# Substitutions in a nanobody against a ketosteroid isomerase-related protein

The target is a ketosteroid isomerase-related protein from Actinomycetes.

Target sequence: MSSNVEIVRKMYSDLAEGNFDAIFEALAPDVEWAEPELEYLPYPGLTKGRDNVAAEVFAKIPGVYEKIEFIPEVLIDGGATVTVMGPATTKGPYGAAEHFRFAHVVRVEGGKVVRFDHFVDTHKIARTLSARPDSA

Starting nanobody, with both chains numbered sequentially: EVQLLESGGGEVQPGGSLRLSCAASGFTVSSAMMHWYRQAPGKQREWVSTIFPAGLIYYAESVKGRFTISRDNAKNTLYLQMSSLRAEDTAVYYCARVGKGGGVYLVWGQGTLVTVKP

Here is the predicted structure of the unmutated complex.
């Protein structure tokens, strides 16, 4: 209930402060982490296991963009499920930038995150990553 | 101001070893999530290894068992010990830190070239 919302809220503040060990301690060892599976995007789709999430998502995604930001504006308490919504900004490696709204759906069991679903505007992300300086 | 300066690159024969260093200033390496990335000619930048503040370490599958990331907190320096080097390891190697504030992004060093002779 409120403790699940606070667990999820803390993950965003930990991310902003660079406290990645705390983020990973909040994940269940067998967590499922779902991102969009798109041919053009370097997202891995479904990643299973905390060690794999650290390696495939958190270690790799920051190098794809110049910057990405997700601001948790609304947290909806659905009991075991917490939904987060807010504005997102992506900036690609060549300076293209897009703004959209995101959703994260986070399932918490026994005080640990067991499932994370990442929902974004995949068209705008594809534009961010495909913009090339040689066209200017 | 955060700055990262890589060194230790050079030419090496296949099967050889090199140790890369990344001298950091403006922050403490033990407090940050630190990375090694590499970029081969004509390729996209590729993740190599990460060390987390509490000491958790992960490697790309292509380098497991051959590369070792470490840090020396007294020297504020990140290391990559590379062994059993192959031609496909030829790349510019970059040290990187996850930045703080304003979203998720990397602060990069200038890079150091590693060439593994064919």
């Amino acid at each position: 209930m409120s403790s699940n919302v606070e667990i999820v809220r803390k993950m965003y503040s930990d991310l902003a402060e660079g406290n990645f060990d705390a983020i990973f301690e909040a994940l269940a060892p067998d967590v499922e982490w779902a991102e969009p599976e798109l041919e053009y995007l370097p997202y891995p789709g479904l990643t299973k296991g905390r060690d794999n999430v650290a390696a495939e998502v958190f270690a790799k995604i920051p190098g794809v963009y110049e910057k990405i930001e997700f601001i948790p504006e609304v947290l909806i308490d659905g009991g075991a499920t917490v939904t987060v919504m807010g504005p997102a900004t992506t900036k690609g490696p060549y300076g293209a930038a897009e703004h959209f709204r995101f959703a994260h759906v986070v399932r918490v069991e026994g005080g640990k995150v067991v499932r994370f679903d990442h929902f974004v505007d995949t068209h705008k992300i594809a534009r961010t990553l495909s913009a090339r300086p040689d066209s200017a | 101001e955060v700055q990262l300066l890589e060194s230790g690159g050079g030419e090496v024969q296949p099967g050889g070893s090199l140790r890369l260093s990344c001298a950091a200033s403006g922050f403490t390496v033990s407090s940050a999530m630190m990375h090694w990335y590499r970029q081969a000619p004509g390729k996209q930048r590729e993740w190599v290894s990460t060390i987390f503040p509490a000491g958790l370490i992960y490697y790309a599958e292509s380098v497991k068992g051959r590369f070792t990331i470490s840090r020396d907190n007294a020297k504020n320096t990140l290391y990559l010990q590379m062994s059993s080097l192959r031609a496909e390891d030829t790349a510019v190697y970059y040290c990187a830190r996850v930045g703080k504030g304003g979203g998720v992004y990397l602060v990069w060093g200038q890079g150091t070239l590693v060439t593994v002779k064919p």

All structures and binding outcomes described here are computed predictions rather than experimental measurements.

## A32Y

What happens when A32 in the binder's CDR1 becomes tyrosine?

A32Y is predicted to be severely damaging. The alanine has no steady contact with the target, and the tyrosine variant cannot be placed on it reliably. Lost contacts therefore offer no explanation, although a large ring might disturb the loop. The starting design remains the parent sequence.

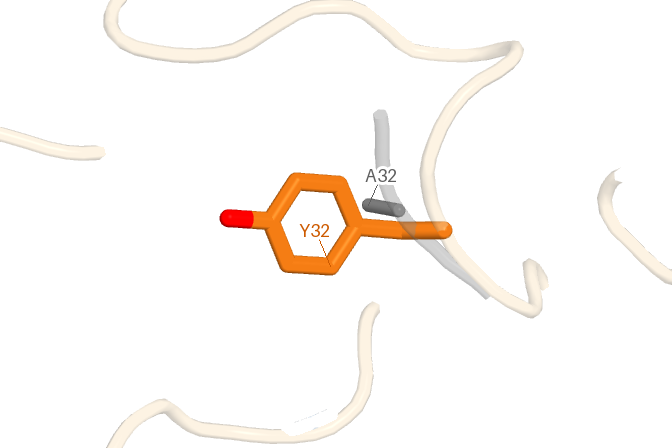
A32Y is shown with the old side chain gray and the new one orange; target residues, blue in close-ups, are too distant to be drawn here. These views use one predicted model apiece and draw its polar contacts as dashes; some don't hold up in repeat predictions, and the text doesn't count them.

## V104W

How does tryptophan compare with valine at binder position 104, in CDR3?

With V104W, predicted binding is much weaker. The valine nestles against target L15, P62 and I68, and its backbone hydrogen-bonds to that of I68. No dependable binding arrangement emerges with tryptophan, suggesting that this hydrophobic site has too little room for it.

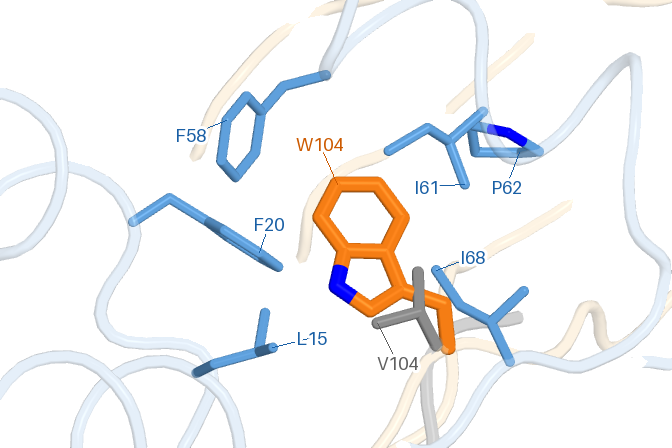
V104W is shown among target L15, F20, F58, I61, P62 and I68.

## A54K/V104Y

What follows from pairing lysine at binder position 54 with tyrosine at 104?

A54K/V104Y is predicted to be highly deleterious. In the parent sequence, binder A54 in CDR2 hydrogen-bonds through its backbone to target D21, while V104 occupies its hydrophobic site. The variant's placement is uncertain. Crowding at 104 would fit the tryptophan result, but this pair does not separate the substitutions.

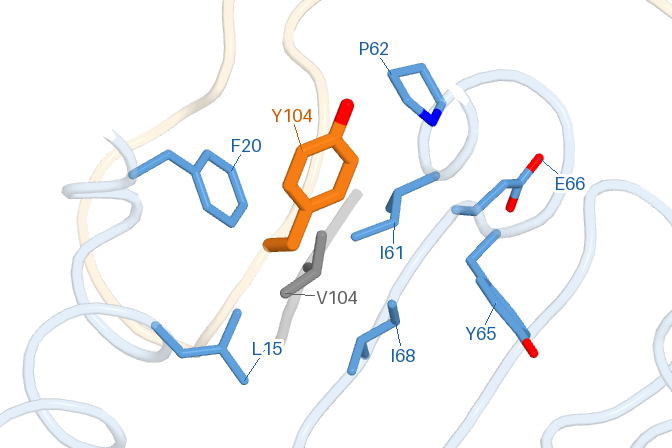
V104Y is shown with nearby target residues, including L15, F20, P62 and I68.

## V98I/V104F

How does the binder respond when two CDR3 valines become isoleucine and phenylalanine?

V98I/V104F is predicted to bind far more weakly. Binder V98 originally touches target F20, and V104 meets target L15, P62 and I68, but the variant yields no reliable complex. Phenylalanine has no polar group, so bulk at 104 is a plausible problem common to all three aromatics. The isoleucine may also contribute.

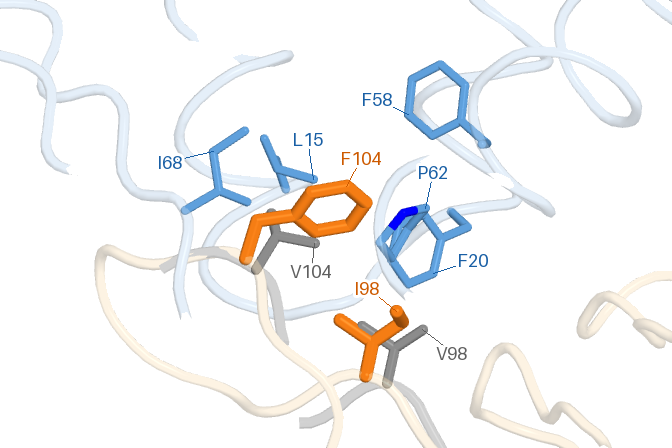
V98I/V104F is shown with target L15, F20, F58, P62 and I68.

## Y58F/G102S

What is the effect of removing a hydroxyl at binder position 58 and adding one at 102?

Predicted binding is improved by Y58F/G102S, which becomes the parent sequence. In CDR2, binder Y58 touches and hydrogen-bonds to target D51. Phenylalanine gives up those interactions but still lies against target A54 and A55. In CDR3, serine keeps the glycine's backbone hydrogen bond to target K67 and adds a hydrogen bond to target E69.

A plain ring suits the alanine surface, and a small hydroxyl suits the glutamate, so either substitution could account for the gain.

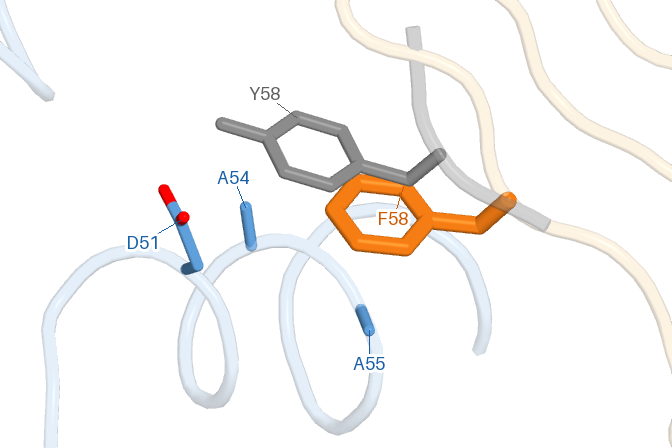
Y58F is shown beside target D51, A54 and A55.

## F58S/L106F

What if binder F58 shrinks to serine while L106 grows to phenylalanine?

F58S/L106F greatly reduces predicted binding. In the parent sequence, binder F58 covers target A54 and A55, and L106 in CDR3 rests on target P62 and G63. The variant has no trustworthy modelled position. Removing a nonpolar ring from one patch, adding bulk at the other, or both could be responsible.

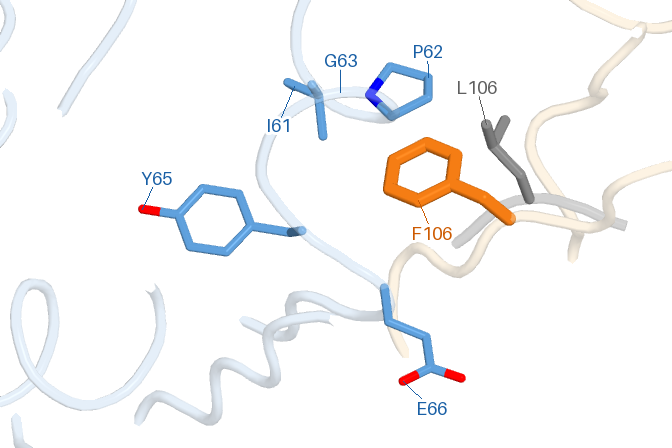
L106F is shown with target I61, P62, G63, Y65 and E66.

## F52M/F58Y

How does the binder fare with methionine at 52 and tyrosine restored at 58?

F52M/F58Y is predicted to be very damaging. Binder F52, in CDR2, contacts target A54 and F58, whereas methionine contacts target F24 instead. The restored tyrosine regains its hydrogen bond to target D51 and stays against target A54 and A55. Losing the ring at 52 is a plausible cost, though the tyrosine may share the blame. An added hydrogen bond does not guarantee a better prediction.

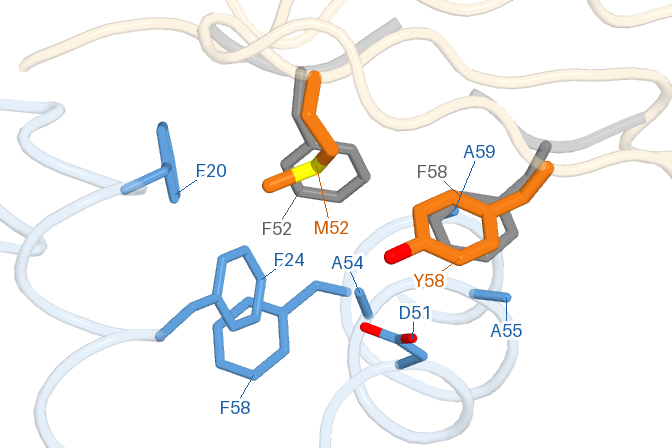
F52M/F58Y is shown with target residues including F24, D51, A54, A55 and F58.

## A54K

What does lysine at binder position 54 do by itself?

A54K is predicted to be neutral, and the parent sequence keeps alanine. Lysine preserves the backbone hydrogen bond to target D21, leans against that residue and forms a salt bridge with target E25. The cost of desolvating and ordering a flexible charged side chain may offset the attraction. This tolerance also points to V104Y as the likelier problem in A54K/V104Y.

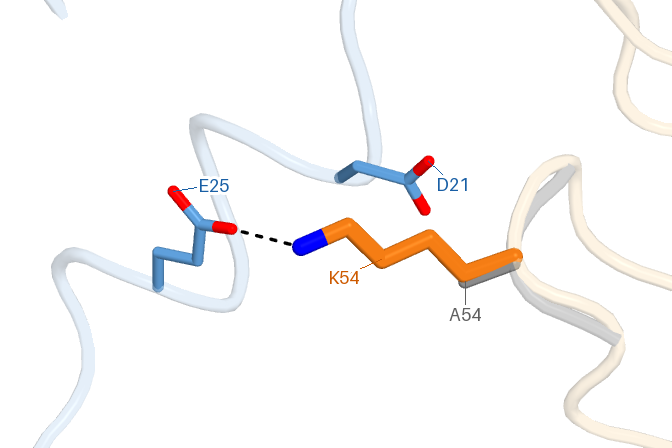
A54K is shown with target D21 and E25.

## S102Y

What changes when binder S102 becomes tyrosine?

Predicted binding is weaker with S102Y. The serine's hydrogen bonds to target K67 and E69 give way to contacts with target Y12, A16, I71 and P72, plus a backbone hydrogen bond with F70. Binder V104 also loses touch with target L15. The ring appears to shift CDR3 into an arrangement whose new contacts do not repay those lost.

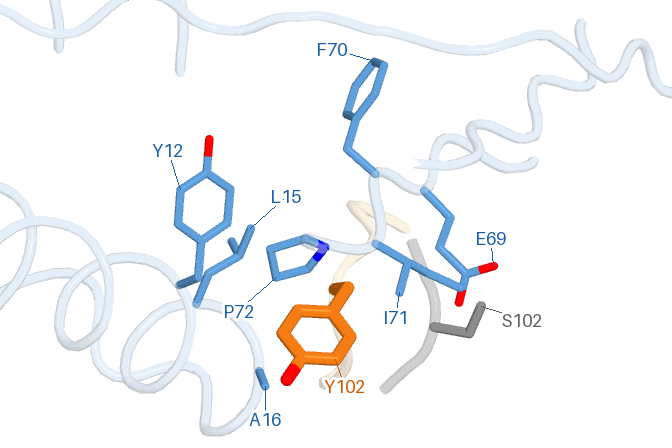
S102Y is shown with the old binder laid onto the new pose, near target Y12, L15, A16, E69, F70, I71 and P72.

## F52I/L56M

How do isoleucine at 52 and methionine at 56 affect the binder's CDR2?

F52I/L56M is predicted to be strongly deleterious. Binder F52 normally meets target A54 and F58, while L56 has no consistent partner at this stage. The variant does not settle convincingly on the target. Together with F52M/F58Y, this suggests that hydrophobicity alone cannot replace the flat ring, although neither variant isolates position 52.

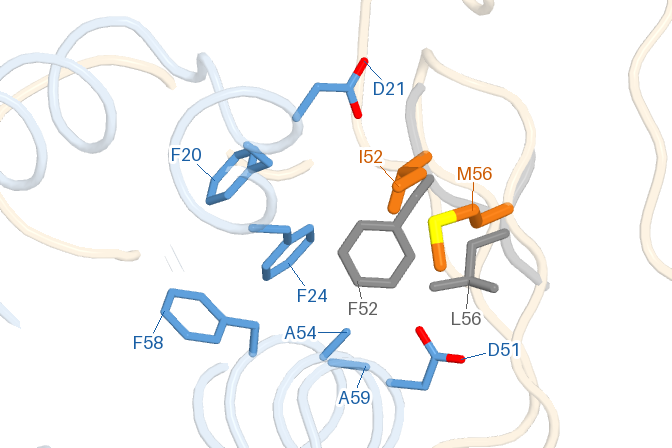
F52I/L56M is shown with target residues including F20, F24, A54 and F58.

## F52E/Y105D

What happens when acidic residues replace binder F52 and Y105?

F52E/Y105D is predicted to bind much more weakly. It removes the ring that meets target A54 and F58 and the CDR3 ring that lies along target K67, leaving no credible modelled complex. Burying glutamate against a nonpolar patch is probably costly, and any attraction between aspartate and target K67 is not enough to rescue the pair.

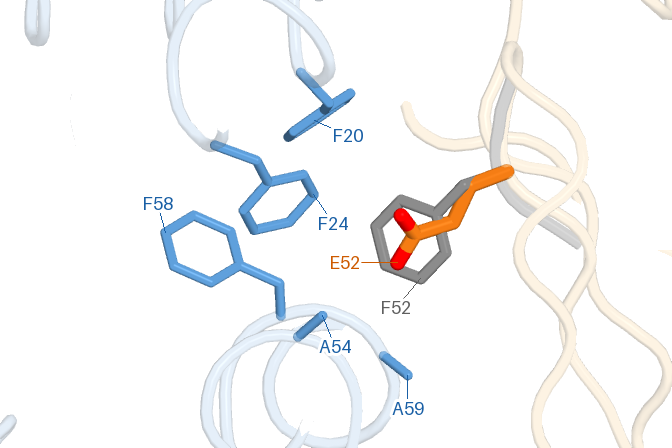
F52E is shown with the variant laid onto the earlier design's pose, beside target F20, F24, A54, F58 and A59.

## S31H/P53R

What comes of histidine at binder position 31 together with arginine at 53?

S31H/P53R is predicted to be advantageous and becomes the parent sequence. Neither serine nor histidine at 31, in CDR1, makes steady contact. In CDR2, proline simply touches target D21, whereas arginine lies against target N19 and D21 and makes a backbone hydrogen bond to D21. Elsewhere, binder V98 gains contact with target P62, and S102 loses its hydrogen bond to target E69.

Replacing proline frees a backbone NH to donate to the aspartate. That is a reasonable explanation, but an indirect contribution from histidine cannot be excluded.

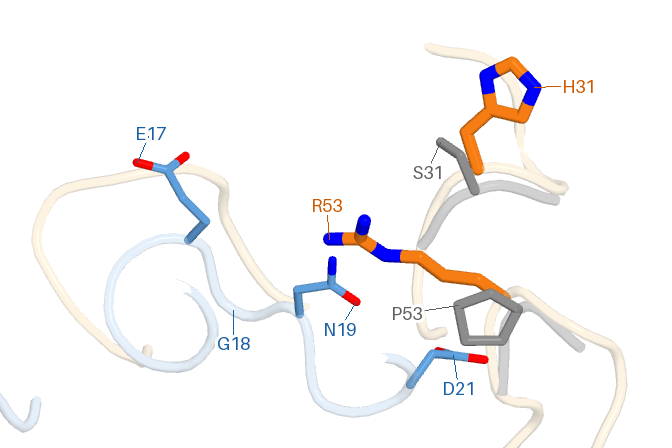
S31H/P53R is shown with target E17, G18, N19 and D21.

## R53P/S102G

What if binder positions 53 and 102 return to proline and glycine?

Predicted binding is sharply reduced by R53P/S102G. In the parent sequence, R53 contacts target N19 and D21 with a backbone hydrogen bond to D21, and the S102 backbone bonds to target K67. The variant's binding geometry is unresolved. Proline removes a hydrogen-bond donor and glycine may loosen CDR3, but their separate effects are unknown.

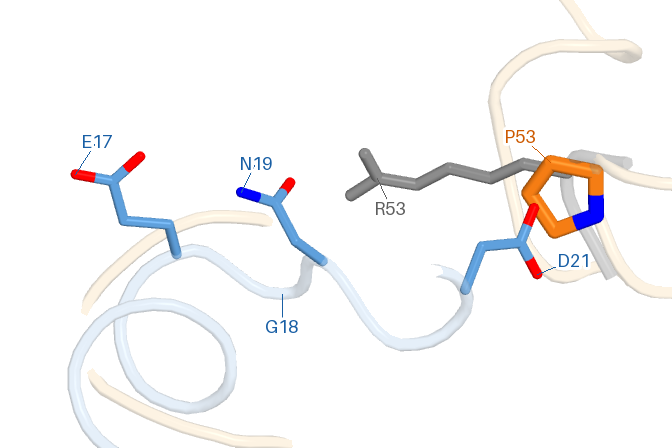
R53P is shown beside target E17, G18, N19 and D21.

## K100P

How does proline compare with lysine at binder position 100, in CDR3?

K100P is predicted to bind more tightly and is carried into the parent sequence. Lysine only grazes target E17, and proline has no persistent target contact. Binder framework residue Y37 even loses a hydrogen bond to the backbone of target G63. The contacts do not explain the gain, though proline may stiffen the loop in a suitable shape.

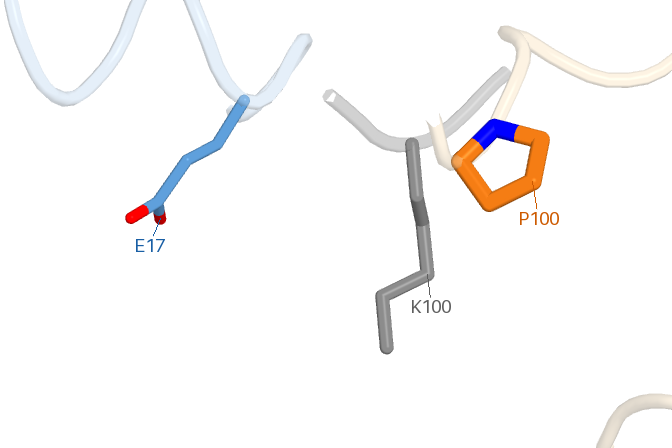
K100P is shown near target E17.

## Y105N/L106F

What is the result of changing binder Y105 to asparagine and L106 to phenylalanine?

With Y105N/L106F, predicted binding is far weaker. Tyrosine rests against target K67, while asparagine only brushes E66 and K67. Leucine contacts target P62 and G63, while phenylalanine meets I61, P62, Y65 and E66.

The rearrangement spreads. Binder M33 and T50 lose target A59, and binder F52 loses target F58, while binder M33, H35 and Y37 find new contacts. The larger residue at 106 may displace the binder, which would also fit F58S/L106F, but the missing tyrosine could matter too.

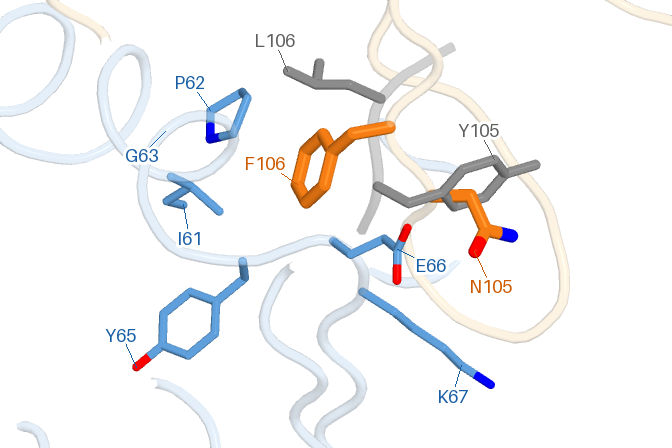
Y105N/L106F is shown with target I61, P62, G63, Y65, E66 and K67.

## V98I/S102G

How does the binder respond to isoleucine at 98 combined with glycine at 102?

V98I/S102G is predicted to be deleterious. Isoleucine retains the valine's contacts with target G18 and P62 and adds F20. Glycine keeps the backbone hydrogen bond to target K67 and gains one with A16, while binder Y37 recovers its bond to target G63. However, the serine's hydrogen bond to target E69, present again in this parent sequence, disappears. That loss, greater loop flexibility or crowding at 98 may outweigh the additions.

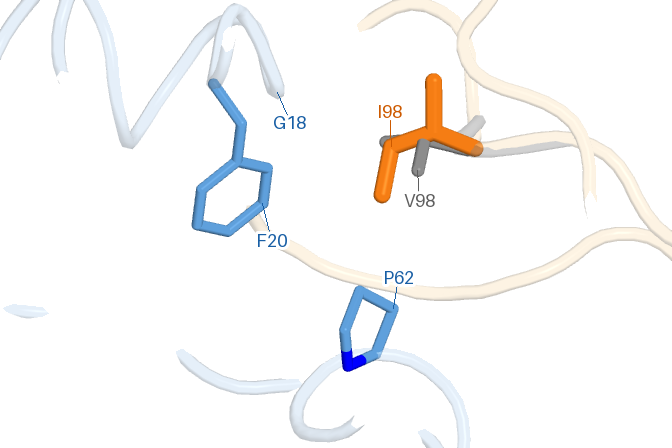
V98I is shown with target G18, F20 and P62.

## S31H/P53R/Y58F/K100P/G102S

The best design overall carries these five substitutions. Its predicted binding is much stronger than that of the starting nanobody, and its interface is modelled with confidence.

Final sequence: EVQLLESGGGEVQPGGSLRLSCAASGFTVSHAMMHWYRQAPGKQREWVSTIFRAGLIFYAESVKGRFTISRDNAKNTLYLQMSSLRAEDTAVYYCARVGPGSGVYLVWGQGTLVTVKP

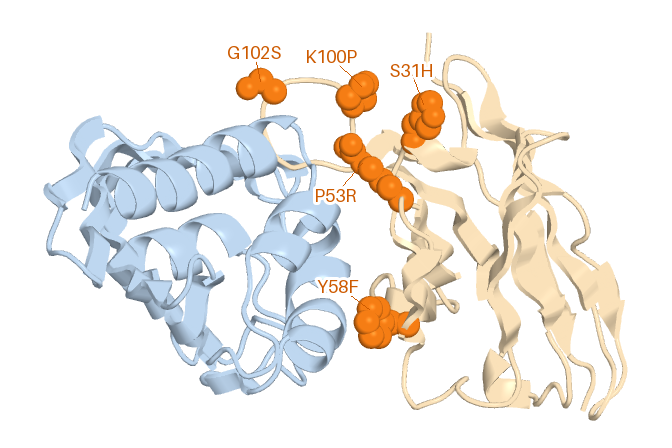
The whole final complex is shown with the target pale blue, the binder pale orange and the side chains that differ from the start as orange spheres.

## What the predictions favor for this target

The predictions favor closely fitted nonpolar side chains at the heart of the interface. In CDR3, compact V104 meets target L15, F20, P62 and I68 and pairs with the I68 backbone. Binder V98 and L106 both touch target P62, and Y105 lies along target K67. In CDR2, the preferred residues are aromatic, with F52 against target F20, D21, A54 and F58, and binder F58 against target D51, A54 and A55. Binder M33, H35, Y37, W47 and T50 together cover target A59, K60 and G63, but alternatives there are untested.

Around this core, the favored design has backbone hydrogen bonds from binder R53 and A54 to target D21, a small serine at 102 bonding to target K67 and E69, and a proline at 100 that may shape CDR3.

The clearest things to avoid are aromatic residues at binder position 104 and tyrosine at 32 or 102. Paired substitutions also caution against losing the rings at binder positions 52, 58 and 105, placing phenylalanine at 106, or restoring proline at 53 and glycine at 102. Overall, the predictions favor preserving the fit of the hydrophobic core and its neighboring hydrogen bonds over simply adding contacts.